The target was a DUF2493 domain-containing protein from Hyphomicrobiales. Its binding site comprised an exposed strand edge and an adjoining hydrophobic patch, and the starting design was a 71-residue minibinder.

Target sequence: MRVLVCGGREYANRKRLRSALSDMHKEAPISVVIAGGAPGADRLAEEWARHYGVPAIRMEANWTRYGKKAGPIRNQWMIDLCSPEVVVAFPGGFGTTDMIRRARSANIKVIEVDGWRS

Starting binder: MSKEFKELLLKIFKKLKKIVGEEDPEDLPGIYYYDPKVGGGLFPLKDEEAFKKELEKYSDAKEVIFIFKKN

The two are predicted to dock like this:
């Protein structure tokens, strides 16, 4: 199962993120973790992947070329290029909301950890 | 590196190259990878054969970073 992880740059709940991914991995083996390389949730997901020997793909934004649009463009690249089968979203801001919207528009299952945020 | 992971990376490379096009060789996207045993590297990879050759060279890599860097 190809899993895309997103969430806030300040998301620091390592224990919650590890439990969520580990539970998913036990139910259906995760074959690759896809993330944007931002601080917070993205980095914790890479840490989880290293600990469990699961491959990871970091798709970094090209800030130099795209400026303020780089994040959303990179989010779309992750969908179009990495073909995630599920998105696991941890609490976050605009970047996480953008990722969720794009995943849903592409008919990709989104699992929001800790429920809705309004 | 598993066969499935290599095939995924090759598929990503093909699509990314198509997105950025071939009109400006100096802006060709690069693929950065990190392998703690041999260190990390950046190579502006011009085609699929060059990419496959790099993947064989770093067969133990588990983390791959797709970023853009102009040489």

All structures and changes in binding here were computed, not measured.

The binder's third strand paired with the target's edge, Lys62, Val64 and Phe66 making backbone hydrogen bonds along target Ala56, Arg58 and Glu60. From the binder's first helix, Phe5, Leu8 and Leu9 gathered around target Ile57, while Ile12, Leu16 and Ile19 covered target Leu81. Each candidate was built on, and compared with, the best design so far, which I call the parent. Substitutions always refer to the binder.

The first candidate carried Ile65Val, which, per the model, probably left recognition of the target intact. On the third strand, isoleucine had rested against target Arg58, and valine touched both Arg58 and Glu60. Both are beta-branched and suit a strand, so the extra carbon seemed dispensable. The parent stayed.

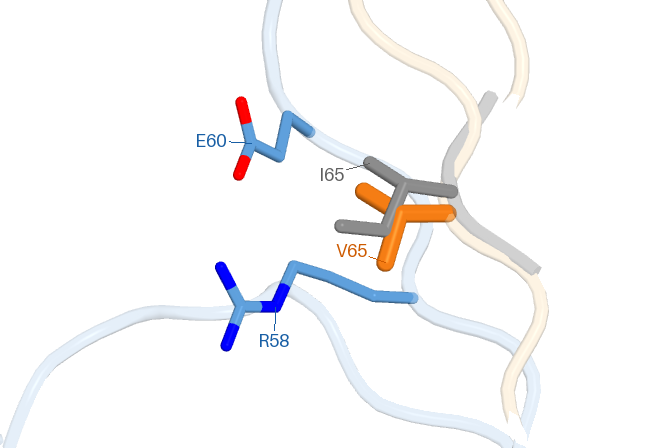
Ile65Val beside target Arg58 and Glu60, with the old side chain gray, the new one orange and target residues blue. Dashes in these pictures mark polar contacts in a single prediction; the text goes by what most predictions agree on, which may be fewer bonds.

If I had to sum up the prediction for Ile12Gln, Leu16Val and Phe68His in a word, it would be worse. Ile12 had covered target Leu81 and Cys82, Leu16 had met Leu81, and Phe68, just past the strand, had lain against target Asn62 and Trp77. The candidate could not be placed reliably and was dropped. Smaller or more polar side chains presumably weakened the packing, though I could not apportion blame.

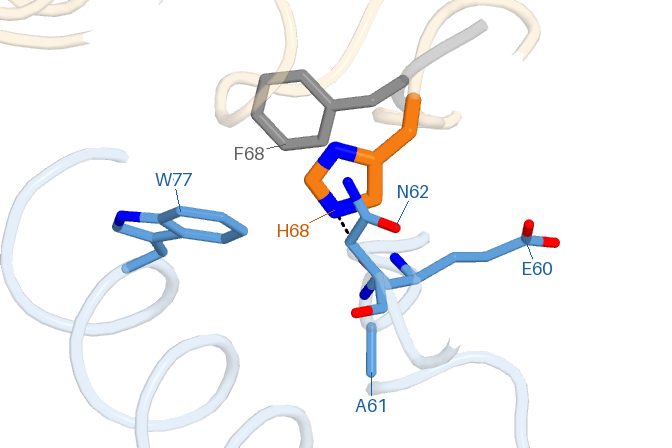
Phe68His with target Glu60, Ala61, Asn62 and Trp77.

The candidate combining Phe43Ser, Ile65Val and Phe66Ile was classed as affinity-neutral in the prediction and was not kept. Position 43, on the second strand, had no steady target contact either way, and Val65 again reached target Arg58 and Glu60. Ile66 preserved phenylalanine's backbone pairing and its packing against target Ile57 and Met59, suggesting that an aliphatic side chain could stand in for the ring.

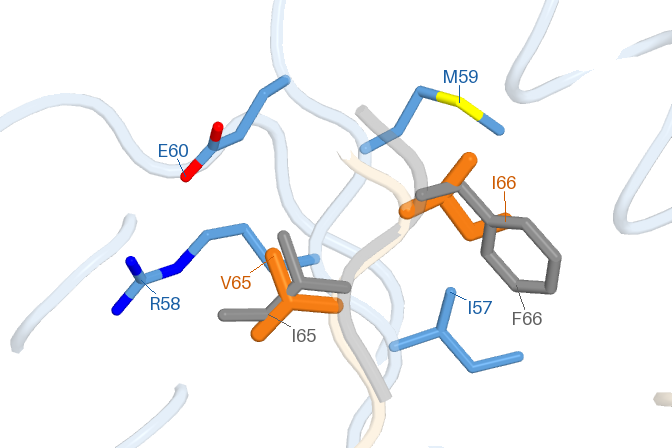
Phe66Ile and Ile65Val along target Ile57, Arg58, Met59 and Glu60.

Per the model, Leu8Ile, Ile65Phe and Ile67Val together probably left recognition much as it was, and the parent remained. In the helix, position 8 traded target Ile57 for Arg2. On the strand, Phe65 still met target Arg58 and Val67 still met target Glu60. Those long, flexible partners could plausibly accommodate neighbours of different sizes.

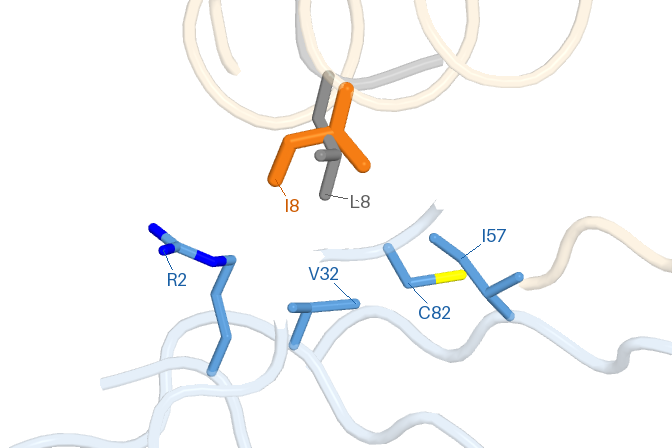
Leu8Ile among target Arg2, Val32, Ile57 and Cys82.

For Lys11Leu, Ile12Val and Leu16Val, all in the first helix, my word for the computed result was worse. Lys11 had made no steady contact, whereas Ile12 and Leu16 had both pressed on target Leu81. No dependable complex emerged, and the set was discarded. Valine is shorter and less suited to a helix, so it may have thinned that packing, but the effects were not separated.

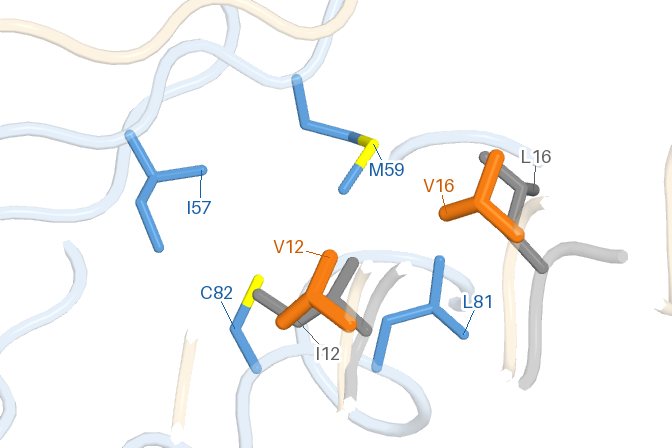
Ile12Val and Leu16Val with target Ile57, Met59, Leu81 and Cys82.

Ile12Lys alone was predicted to be strongly affinity-reducing and was rejected. Isoleucine had sat against target Leu81 and Cys82; with lysine, the binder found no convincing placement. The likely reason was the cost of burying a charge against that nonpolar surface.

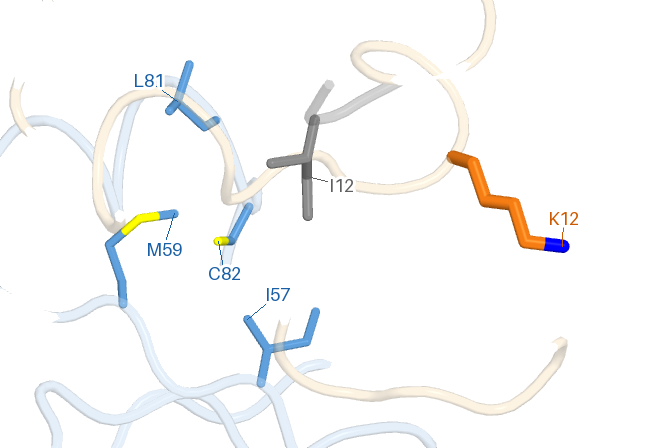
Ile12Lys, laid onto the parent's pose, with target Ile57, Met59, Leu81 and Cys82.

Tyr33Phe with Ile67Leu probably enhanced recognition, per the model, and this candidate became the parent. Position 33, on the first strand, had no steady target contact before or after, and Leu67 lay against target Glu60 as isoleucine had. A like-charge approach between binder Glu63 and target Glu46 disappeared, but it had also vanished in neutral candidates. The contacts therefore did not explain the gain.

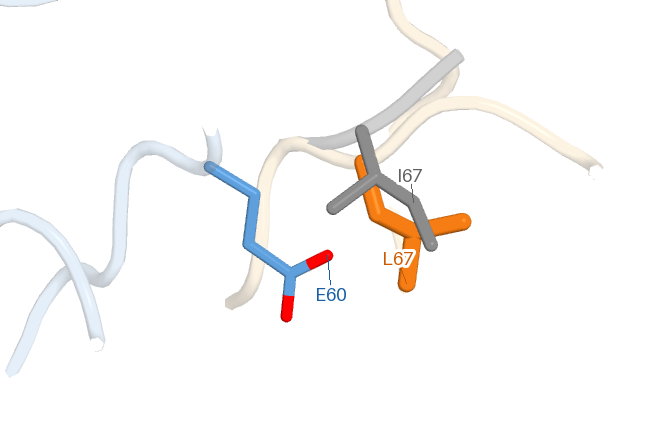
Ile67Leu beside target Glu60.

Summed up briefly, the prediction for Leu8Glu with Phe66Tyr was far worse. Leu8 had touched target Arg2 and Ile57, and Phe66 had covered target Ile57 and Met59. The candidate had no trustworthy binding geometry and was set aside. Both a carboxylate and a hydroxyl would be costly to strip of water near that patch, so either could have contributed.

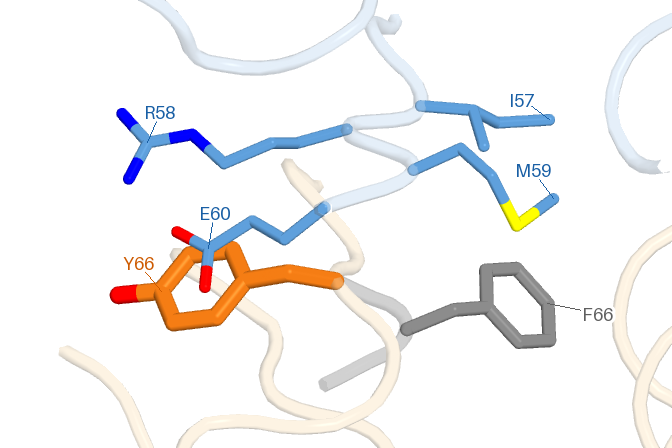
Phe66Tyr with target Ile57, Arg58, Met59 and Glu60.

Leu8Phe received a computed classification of affinity-neutral. The ring kept leucine's contacts with target Arg2 and Ile57 and reached Cys82 as well. Binder Phe5 gained target Val32, while binder Lys15 lost its hydrogen bond to the backbone of target Asp80. There was apparently room for more bulk but no net reward, so leucine stayed.

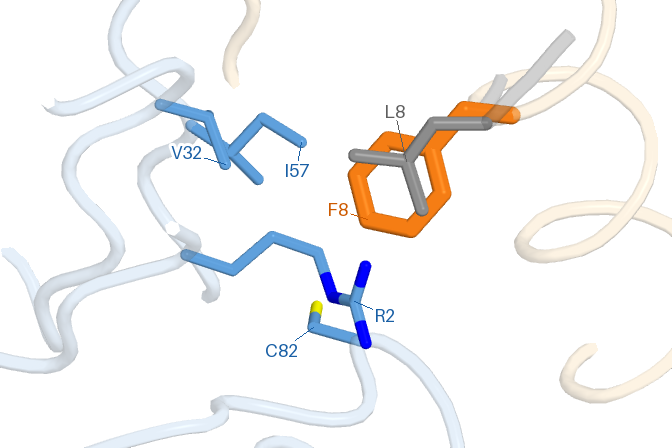
Leu8Phe among target Arg2, Val32, Ile57 and Cys82.

Per the model, Leu8Glu, Glu63Trp and Val64Gln together probably impaired recognition. Glu8 only grazed target Arg2 and Cys82, giving up leucine's contact with Ile57. Trp63 leaned on target Arg50 where glutamate had formed a salt bridge. Gln64 merely brushed target Pro55 and Ala56, without valine's backbone bonds to Ala56 and Arg58. Binder Asp27 also lost its salt bridge to target Arg65. Any of these losses could have mattered, and none of the substitutions was kept.

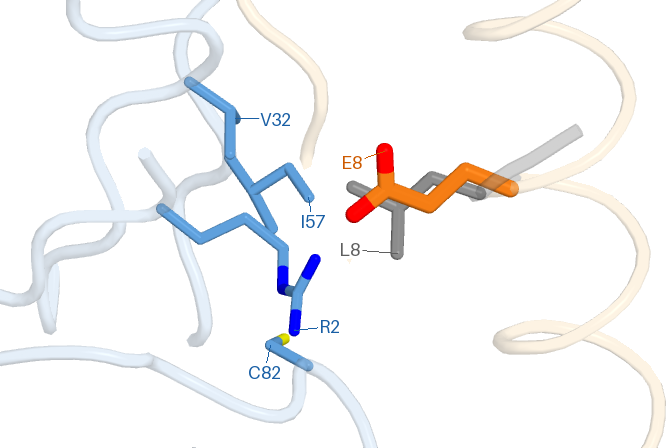
Leu8Glu with target Arg2, Val32, Ile57 and Cys82.

If I had to give Leu45Phe one word on the modelled evidence, it would be better, and it was carried forward. This loop position made no steady target contact as either residue, so the interface offered no explanation. The ring may have improved the binder's own packing, but that was conjecture.

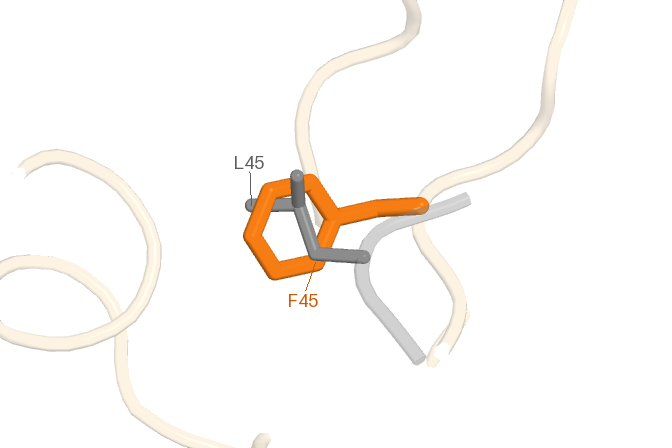
Leu45Phe, with no target residue near enough to draw.

Leu16Met with Phe68Tyr fell into the affinity-reducing class in the prediction and was dropped. Met16 still met target Leu81, Tyr68 retained the contacts with target Ala61, Asn62 and Trp77, and binder Lys15 even gained a hydrogen bond to target Ser83. The contacts did not account for the decline, although methionine's flexibility or partial burial of the hydroxyl might have.

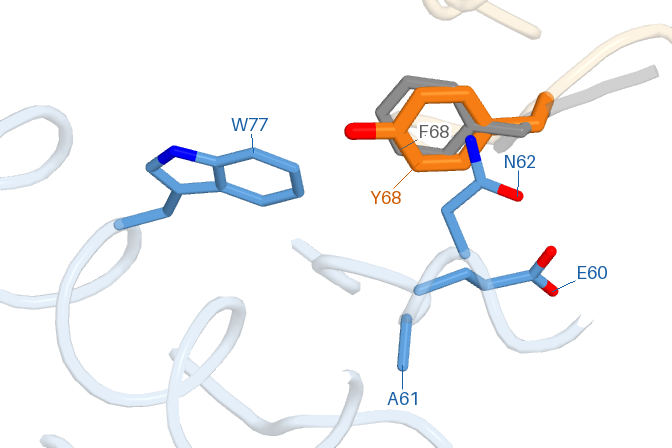
Phe68Tyr with target Glu60, Ala61, Asn62 and Trp77.

Phe5Leu with Phe68Glu, per the model, probably impaired recognition severely. Leu5 kept target Pro55 but no longer reached Ile57, and Glu68 held none of the ring's contacts with target Ala61, Asn62 and Trp77. The binder shifted, and its Leu9 also left target Ile57. I inferred that one or both rings had helped anchor the interface, and the parent retained them.

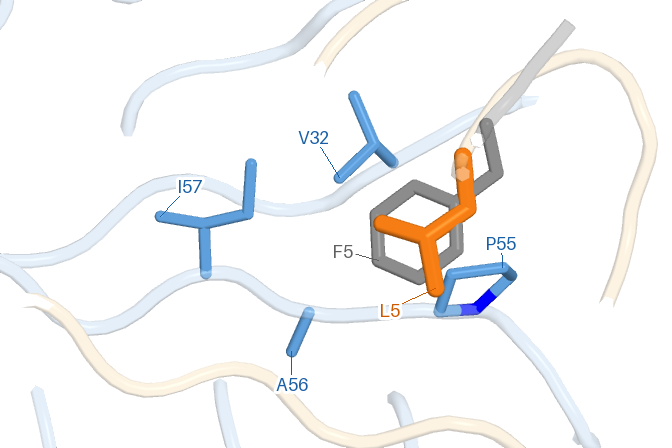
Phe5Leu beside target Val32, Pro55, Ala56 and Ile57.

In a word, the forecast for Phe5His was worse. Histidine kept the contacts with target Pro55 and Ile57 and added Val32, though binder Leu8 slipped off Ile57. A polar ring was presumably a poorer match for these nonpolar neighbours even when it reached them. Phenylalanine stayed.

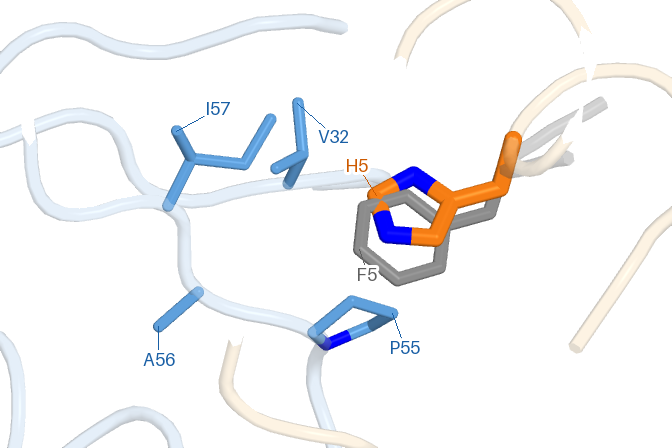
Phe5His beside target Val32, Pro55, Ala56 and Ile57.

Phe66Glu was computed to be sharply affinity-reducing and was rejected. Glutamate lost both the packing against target Ile57 and Met59 and the backbone bonds to target Arg58 and Glu60. The binder moved, and its Lys62 came unpaired from target Ala56. A charge facing the hydrophobic patch seemed enough to disrupt the strand pairing.

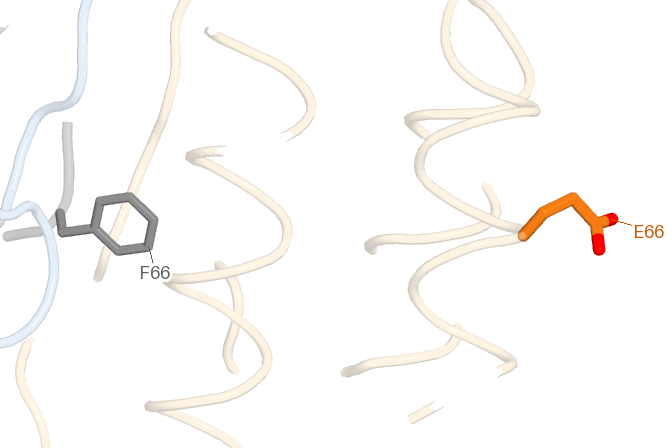
Phe66Glu, with the parent laid onto the candidate's pose and no target residue near enough to draw.

Per the model, Gly30Leu, Ile31Val and Asp60Asn together probably enhanced recognition, and all were kept. Positions 30 and 31 lay on the first strand and 60 in a loop, with no steady target contact before or after. Elsewhere, binder Ile19 gained target Trp77 and binder Glu23 gained target Arg65, while binder Leu8 lost target Ile57. The helix may have been reseated indirectly, but no single substitution could take the credit.

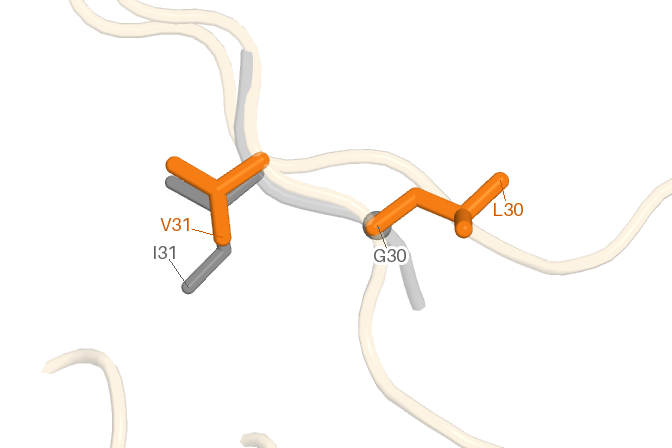
Gly30Leu and Ile31Val, with no target residue near enough to draw.

That candidate was the best overall, carrying Gly30Leu, Ile31Val, Tyr33Phe, Leu45Phe, Asp60Asn and Ile67Leu. It was predicted to bind far better than the starting design, with a confidently modelled interface.

Final binder: MSKEFKELLLKIFKKLKKIVGEEDPEDLPLVYFYDPKVGGGLFPFKDEEAFKKELEKYSNAKEVIFLFKKN

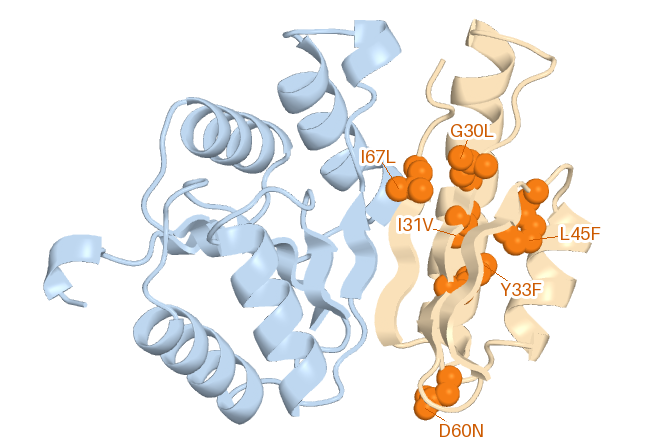
The final complex, with the target pale blue, the binder pale orange and side chains that differ from the start as orange spheres.

For this target, the predictions favored a binder strand paired through positions 62, 64 and 66, beside a helix with a nonpolar face. They preferred phenylalanine at binder position 5 over target Pro55 and Ile57, isoleucine and leucine at 12 and 16 over target Leu81, a hydrophobe at 66 over target Ile57 and Met59, and phenylalanine at 68 against target Trp77. The evidence for 16 and 68 came only from combined substitutions. At the rim of the final complex, binder Glu63 and Glu23 formed salt bridges with target Arg50 and Arg65, respectively.

Binder positions 8, 65 and 67 accepted several hydrophobic shapes, and every improving candidate included a substitution outside the contact surface. The predictions argued most clearly against charge at 12 or 66 and a polar ring at 5, and more tentatively against glutamate at 8, polar groups at 64 or 68, and valine at 12 and 16. They favored preserving the hydrophobic face and the strand pairing while refining the fold behind them.